The target is a bacterial CENP-V/GFA domain-containing protein.

Target sequence: MSESSIHGGCLCGAVTFEVEPPFKLMAHCHCSRCRKGTGTGHATNLAVDAGQLRWLSGEEAITRYELPTAKSFGKWFCSHCGCPVPRLRRGGKIMIVPAGSLDTAPPMSPTDHIFWGSRAPWGCASGGLPTHDEYPASW

Starting minibinder sequence: QNFADLVKDVLKKHIGKLSLREYFDLFAKEYPDEVGDGPDKAFAMMDFRLLMQDYQDENGDLDEEKLQ

Modelled complex:
């Protein structure tokens, strides 16, 4: 049996997509850009090859903000409801998927807290996962 | 020339048994404007790691066939 696609979308339903496994990464990121971009203590994101994601509807409703002071940081969101949606990394080969935008659980769990040194003091505990001031030394 | 092409270029030039960190250091030396500093450099490392995975075998070694 083949691996099933995972569906996702924004809060209002205007933007919908599907993602095929496998996922390259799932992590909690505590950097200040991710905190401001989500409005929470951290982002939880997956990474896939861009060709693994297909927009099903509403791609035209996506607003794509790129932070001009960063080498590569963007916030892509539904123009109707403001919900974060998958975004393309520079180079055009990697799509970052907000875990909360998926309708069902991906076949992967977060492995690490990255940028833990930038975490909010009110944020959640690590939950027993490895924490890294930026990223794992083994990376 | 985009970031992904530059990553592939560095991997092709230095194929061997280097660590991720060592390959990234070579990349940062050759393309410092693409890497930047501070938080940008840290995220460039993440991008480099994710892109490098496309060229690795199951042991994490660079696969010459995938690099072409």
């Amino acid at each position: 049996m083949s691996e099933s696609s995972i569906h996702g979308g924004c809060l209002c339903g205007a933007v919908t997509f599907e993602v095929e496994p496998p996922f390259k990464l799932m992590a909690h990121c505590h950097c200040s850009r991710c905190r401001k971009g989500t409005g929470t203590g951290h982002a939880t994101n997956l990474a896939v090859d861009a060709g693994q994601l297909r927009w099903l509807s509403g791609e035209e409703a996506i607003t794509r903000y790129e932070l001009p002071t960063a080498k590569s940081f963007g916030k892509w969101f539904c123009s109707h409801c403001g919900c974060p949606v998958p975004r393309l990394r520079r180079g055009g080969k990697i799509m970052i998927v907000p875990a909360g935008s998926l309708d069902t659980a991906p076949p992967m769990s977060p492995t690490d807290h990255i940028f833990w040194g930038s975490r909010a003091p009110w944020g959640c505990a690590s939950g027993g996962l490895p924490t890294h001031d930026e990223y794992p030394a083994s990376w | 020339q985009n970031f992904a092409d530059l990553v592939k270029d560095v991997l092709k030039k230095h194929i061997g048994k280097l660590s991720l960190r060592e390959y990234f250091d070579l990349f940062a030396k050759e393309y410092p404007d693409e890497v930047g500093d501070g938080p940008d450099k840290a995220f460039a490392m993440m991008d480099f790691r994710l892109l490098m995975q496309d060229y690795q075998d199951e042991n994490g070694d660079l696969d010459e066939e995938k690099l072409q």

All structures and binding outcomes described here are computed predictions, with no experimental measurements behind them.

The first step combined Phe43→Asp + Asp54→Tyr, both in the binder's third helix, and predicted affinity increased. Phe43 had rested against the target's Cys29, Cys31 and Phe115, whereas Asp43 formed a salt bridge with target Arg33 and a backbone hydrogen bond to target Arg89. Asp54 had paired with the target's Lys24 but also lay near its Asp49, a like charge. Tyr54 instead packed against target Asp49, Lys93 and Ile94. Placing an acid beside an arginine and removing one from beside another acid could both have helped. Both mutations were carried forward.

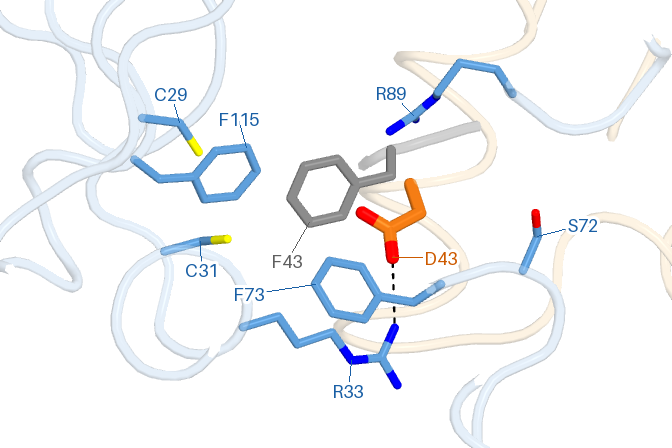
Phe43→Asp near target Cys29, Cys31, Arg33, Arg89 and Phe115, with the old side chain gray, the new one orange and target residues blue. In every panel, a dashed line is a polar contact in that particular model; only those that persist from model to model count as bonds in the text.

In step two, Ala4→Leu + Asp40→Asn + Asp47→Arg + Leu51→Val gave a far poorer predicted binder than the best design so far. The variant could not be placed reliably on the target, so only the old contacts offer clues. Ala4, in the first helix, had touched target Gly91 and Lys93, and Leu51 had also met Lys93. In the third helix, Asp40 had made a salt bridge with target Arg33, and Asp47 with target Arg89 and Arg90. Neutralizing one acid and reversing the other's charge probably suited this basic surface badly, though no single mutation could be blamed.

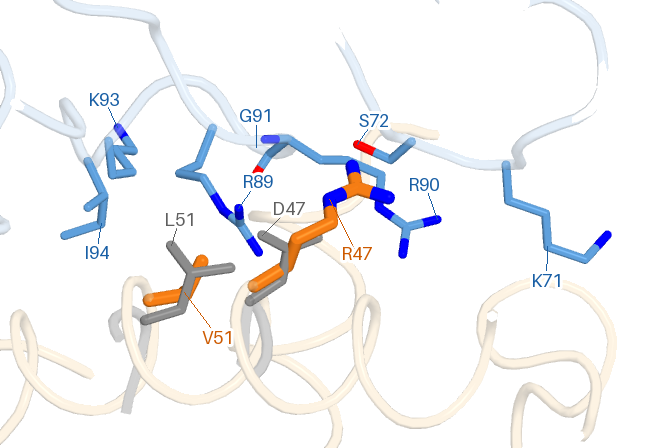
Asp47→Arg + Leu51→Val, overlaid on the earlier design's pose, near target Arg89, Arg90, Lys93 and Ile94.

Step three introduced Ala42→Tyr + Asp43→Asn + Leu50→Val + Tyr54→Lys along the third helix, and predicted affinity fell sharply. Ala42 had contacted target Phe115 and Tyr135, and Tyr42 reached Ile114 and Trp139 as well. Asn43 hydrogen-bonded to target Ser72 and Arg89 but lacked the salt bridge to Arg33. Val50 kept target Ala47 and Ile94, trading Leu25 for Val48, while Lys54 gave up the tyrosine's packing and only grazed target Asp49. The lost charge pair and packing may have outweighed what the new ring added.

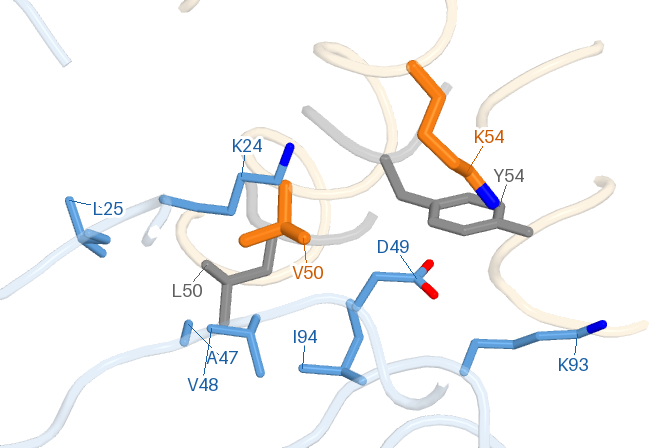
Leu50→Val + Tyr54→Lys beside target Leu25, Ala47, Val48, Asp49, Lys93 and Ile94.

With Gln53→Met alone in step four, predicted binding improved. Both side chains lay against the target's Lys24 from the third helix, but methionine is nonpolar and may be a better partner for the hydrocarbon stem of a lysine. The binder's Leu50 also shifted from target Leu25 and Ala47 toward Arg89 and Ile96. Met53 was kept.

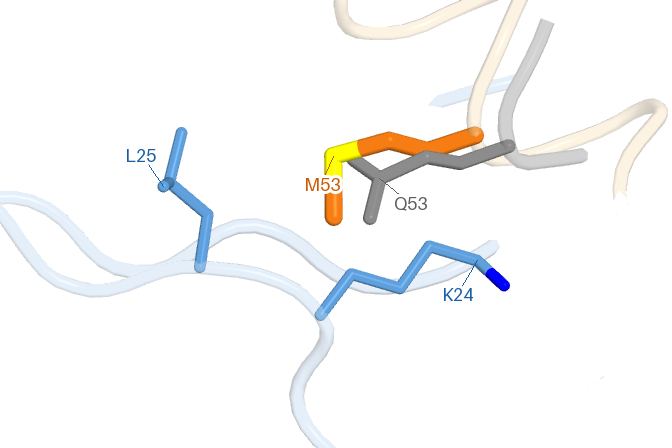
Gln53→Met next to target Lys24 and Leu25.

Step five tried Met45→Trp + Tyr54→Asp, and predicted affinity decreased. Met45, in the third helix, had leaned on target Tyr135, but the bulkier tryptophan found no consistent partner. Asp54 regained the salt bridge with target Lys24, along with the unfavorable closeness to target Asp49, and the tyrosine's packing disappeared. The binder's Leu50 returned to its earlier neighbors. The result was consistent with a preference for tyrosine at position 54, although Trp45 could also account for it.

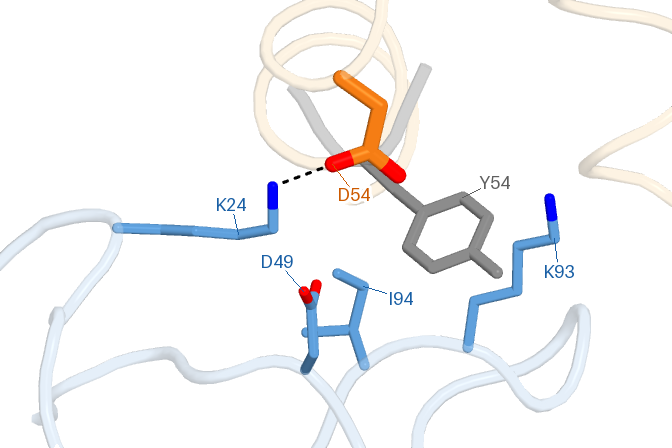
Tyr54→Asp among target Lys24, Asp49, Lys93 and Ile94.

Asp47→Gln, in step six, greatly reduced predicted binding. No dependable bound arrangement emerged. Glutamine can form hydrogen bonds, but it is longer than aspartate and has no charge with which to pair with the target's Arg89 and Arg90. Because this mutation came alone, it showed how strongly the modelled complex depended on position 47.

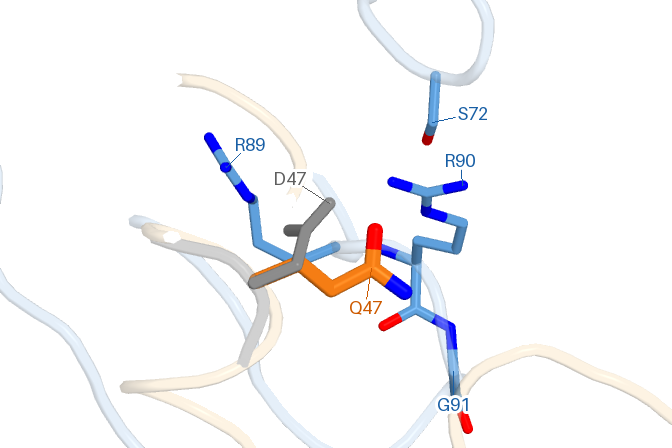
Asp47→Gln, superimposed on the earlier design's pose, near target Ser72, Arg89 and Arg90.

The seventh step, Glu34→Thr + Asp47→Glu, produced a much poorer predicted binder. Its position on the target was too uncertain to read new contacts. Glu34, in the loop before the third helix, had made a backbone hydrogen bond and a salt bridge with target Arg90, and threonine could not supply that charge. Glu47 preserved the charge facing target Arg89 and Arg90 but added a methylene group. The site may need aspartate's shorter reach, though the change at position 34 left this unsettled.

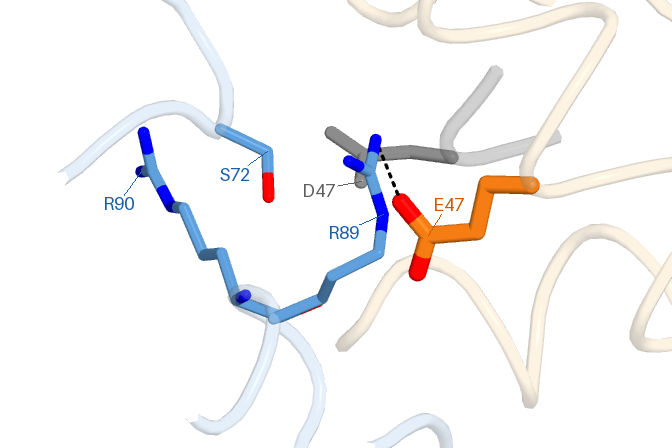
Asp47→Glu beside target Ser72, Arg89 and Arg90.

After Arg49→Gln in step eight, predicted binding was essentially unchanged. This third-helix residue lay against the target's Trp139 in both forms, suggesting that its positive charge contributed little. Elsewhere, binder Leu20 gained a main-chain hydrogen bond with Trp139, while binder Lys66 approached the like-charged target Lys24. The mutation was not retained.

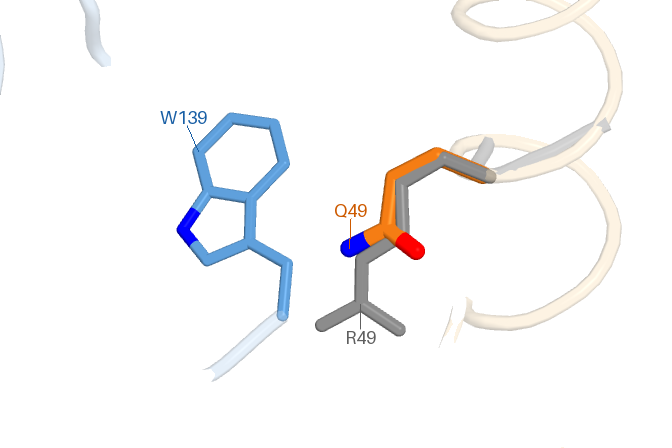
Arg49→Gln against target Trp139.

Step nine paired Ala4→Ile + Gly36→Ala, and predicted affinity fell. Ala4 had touched both Gly91 and Lys93 in a target loop, whereas Ile4 touched only Lys93. Binder loop residue 36 merely brushed target Lys71 before and after. A branched side chain may have fitted less well at position 4, or the loop may have needed glycine's flexibility, but the contacts gave no clear explanation.

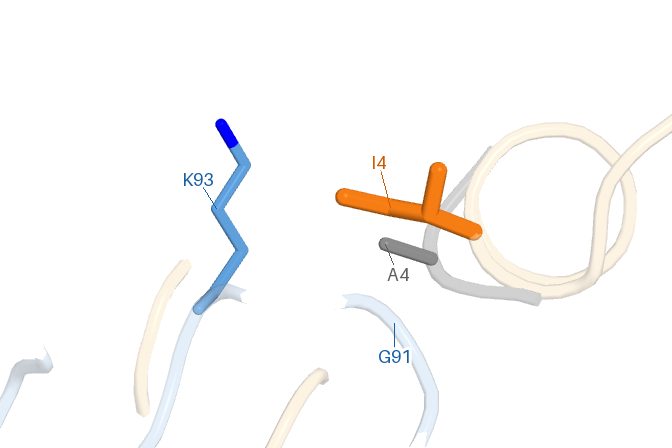
Ala4→Ile near target Gly91 and Lys93.

In step ten, Asp33→Glu + Glu34→Asp + Ala42→Asp + Arg49→Ile made a better predicted binder. The binder's loop residues 33 and 34 kept their backbone hydrogen bonds to target Lys71 and Arg90, respectively, although Asp34 lost the salt bridge to Arg90. Asp42 lay on target Phe115, as alanine had. Ile49 met both Tyr135 and Trp139 of the target, where arginine had met only Trp139. Packing also appeared between binder Asp43 and target Phe73, binder Met45 and target Phe115, and binder Met46 and target Ile114. Fuller nonpolar contact was a plausible cause, but the mutations could not be credited separately. All four entered the best design so far.

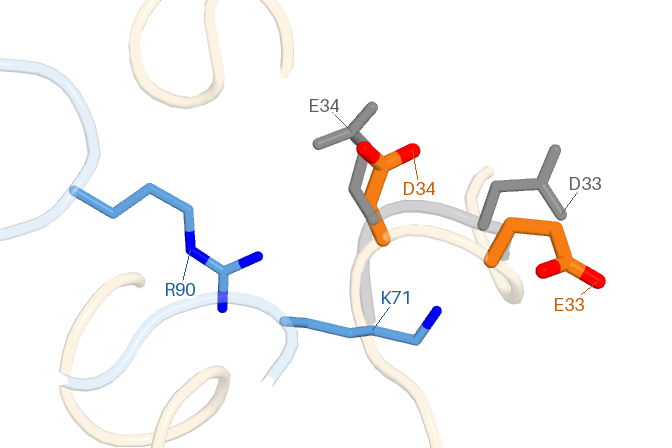
Glu34→Asp + Asp33→Glu alongside target Lys71 and Arg90.

Step eleven made the single mutation Asp47→Tyr, and predicted affinity dropped steeply. The variant had no trustworthy placement on the target. An aromatic ring can stack against arginine, but here it evidently did not replace the salt bridges to target Arg89 and Arg90. As with glutamine, the side chain was both larger and uncharged.

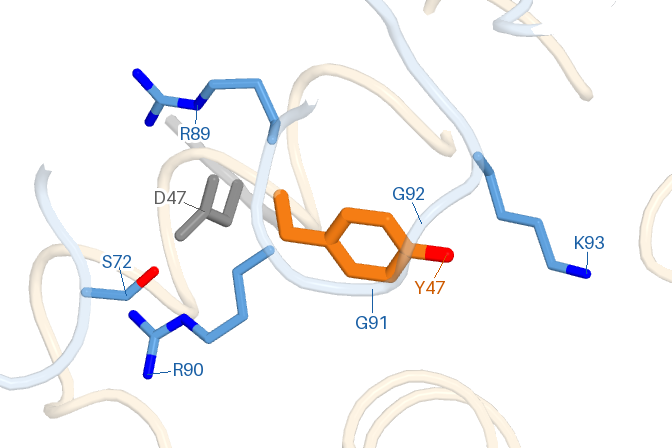
Asp47→Tyr, laid onto the earlier design's pose, near target Arg89, Arg90, Gly91 and Lys93.

Leu20→Lys + Met45→Ser, in step twelve, left predicted binding about the same. Leu20, in the second helix, had packed against target Tyr135 and Trp139. Lys20 kept only Trp139 but added a hydrogen bond to its backbone. Ser45 retained target Tyr135 while losing the methionine's contacts with Phe115 and Glu134. Either the lost packing mattered little or the new hydrogen bond offset it. Neither mutation was carried forward.

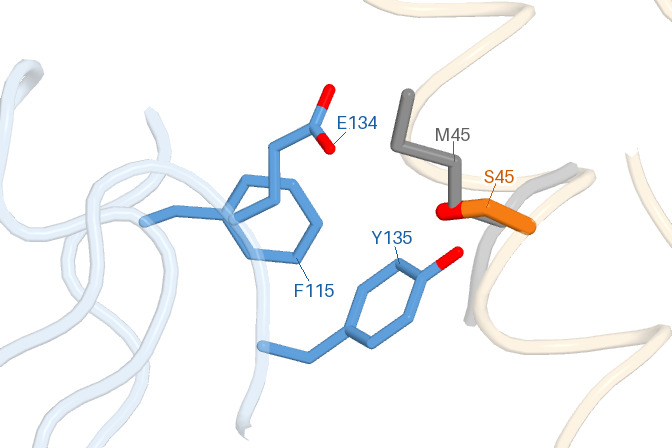
Met45→Ser near target Phe115, Glu134 and Tyr135.

For step thirteen, Met46→Gln + Leu51→Phe in the third helix, predicted binding was strongly reduced. Met46 had lain against target Arg89 and Ile114, and the polar glutamine left both for Phe115. Phe51 extended the leucine's contact with target Lys93 to Arg90 and Gly91, while binder Met53 lost touch with target Lys24. Losing methionine's nonpolar packing may have been costly, or the larger ring may have nudged the helix out of place.

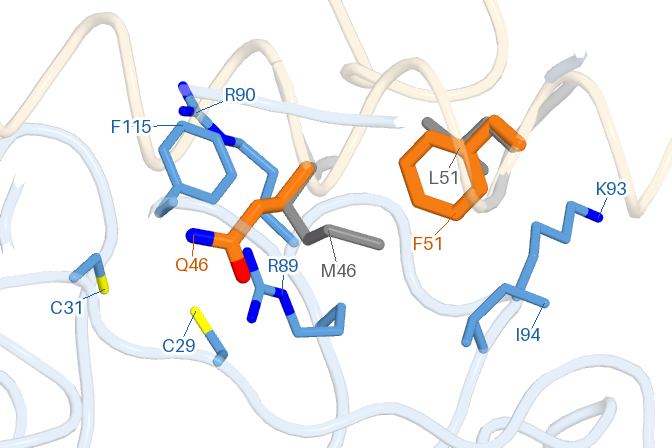
Met46→Gln + Leu51→Phe among target Arg89, Arg90, Lys93, Ile94 and Phe115.

Step fourteen, Leu20→Ala, had no appreciable effect on predicted affinity. The short alanine scarcely reached target Tyr135 and Trp139, on which leucine had rested, while binder Met46 gained contact with Trp139 and lost it with Arg89. Together with the lysine variant, this suggested that position 20 contributed little. Leucine stayed in the best design so far.

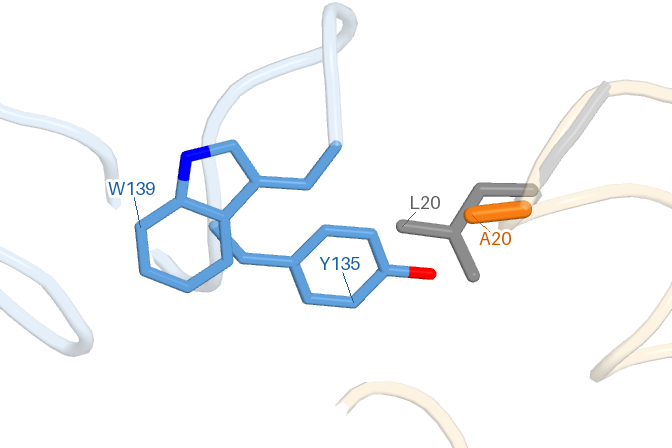
Leu20→Ala beside target Tyr135 and Trp139.

With Ala4→Gln + Asp40→Tyr in step fifteen, predicted affinity decreased greatly. Gln4 kept target Gly91 but lost Lys93. Asp40 had formed a salt bridge with target Arg33, packed against Ala70 and Lys71, and hydrogen-bonded to the Lys71 backbone. Tyr40 remained on that target loop, adding contact with Thr69 and moving its hydrogen bond to the Thr69 backbone, but the salt bridge was gone. Binder Pro39 also parted from Arg33. The weakened hold on this arginine was a likely cause, although Gln4 may have shared the blame.

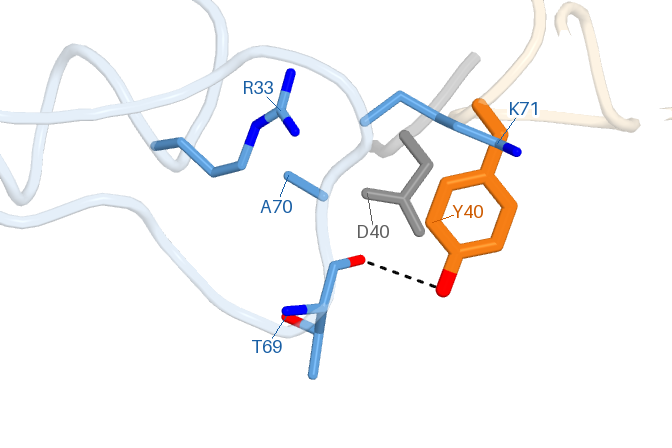
Asp40→Tyr near target Arg33, Thr69, Ala70 and Lys71.

Step sixteen combined Leu20→Lys + Asp42→Tyr + Asp43→Tyr + Leu50→Gln, giving a far poorer predicted binder. Lys20 again kept only target Trp139, and Tyr42 added target Glu134 and Tyr135 to the existing Phe115 contact. Tyr43 lay against target Cys31, Arg33 and Phe115, much as the original phenylalanine had on that patch, without the aspartate's salt bridge. Gln50 hydrogen-bonded to target Arg89 and touched Leu25, but abandoned Ile94 and Ile96. The missing charge at 43 and the polar group at 50 were plausible causes, though neither was tested alone.

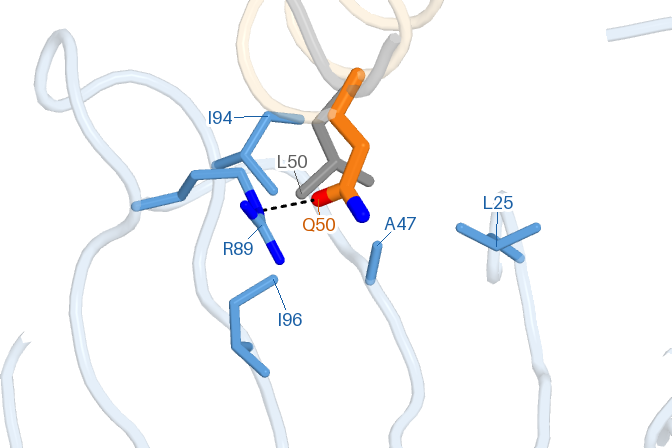
Leu50→Gln among target Leu25, Ala47, Arg89, Ile94 and Ile96.

In step seventeen, Phe3→Gln + Glu33→Tyr + Pro39→Tyr + Met53→Trp caused a large fall in predicted affinity. No convincing complex was obtained. Previously, the binder's Phe3 had rested on target Arg90 from the first helix, its Glu33 had made a backbone hydrogen bond to target Lys71, its Pro39 had touched target Arg33, and its Met53 had covered target Lys24 and Leu25. Removing one ring and adding bulky ones elsewhere could have disturbed either the interface or the binder's fold.

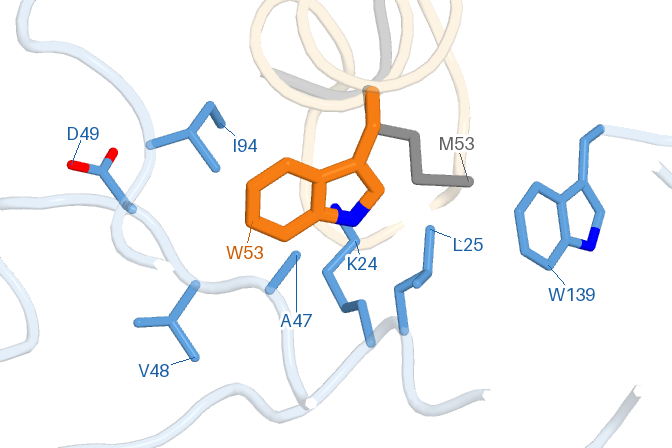
Met53→Trp near target Lys24, Leu25, Asp49 and Ile94.

The best design overall came from step ten and was a far better predicted binder than the start, with a confidently modelled interface. Relative to the starting sequence, it carried Asp33→Glu + Glu34→Asp + Ala42→Asp + Phe43→Asp + Arg49→Ile + Gln53→Met + Asp54→Tyr.

Final sequence: QNFADLVKDVLKKHIGKLSLREYFDLFAKEYPEDVGDGPDKDDAMMDFILLMMYYQDENGDLDEEKLQ

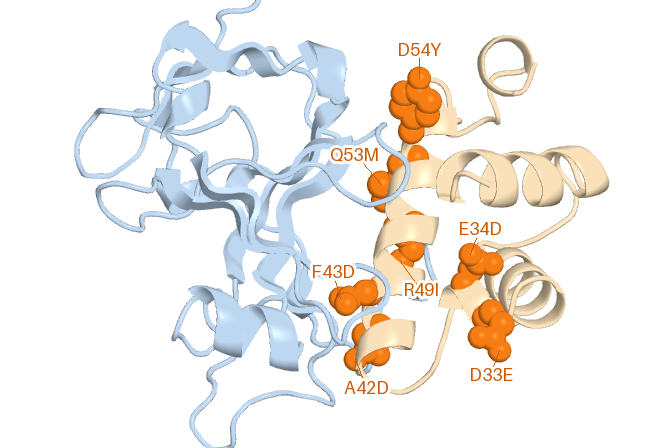
The whole final complex, with the target pale blue, the binder pale orange and side chains that differ from the start as orange spheres.

The predictions favored a third helix that offered acids to the target's arginines and nonpolar side chains to the surfaces beside them. The clearest requirement was binder Asp47, facing target Arg89 and Arg90, since every variant replacing it lost its reliable bound arrangement. Binder Asp40 and Asp43 were favored opposite target Arg33, although they were only changed alongside other residues.

For packing, the predictions favored binder Met53 over target Lys24 and Leu25, a preference over glutamine that was tested alone. Combined mutations gave more tentative support to binder Met46 against target Ile114, Leu50 against Ile94 and Ile96, Ile49 against Tyr135 and Trp139, and Tyr54 against Lys93 and Ile94, along with a small residue at binder position 4. Position 20 tolerated alanine, and lysine when paired with serine at 45. The changes to avoid, by these predictions, were removing the acids at 40, 43 or 47, making 46 or 50 polar, and placing a charge at 54. Extra aromatic contacts did not rescue predicted affinity in variants that had lost a salt bridge to target Arg33.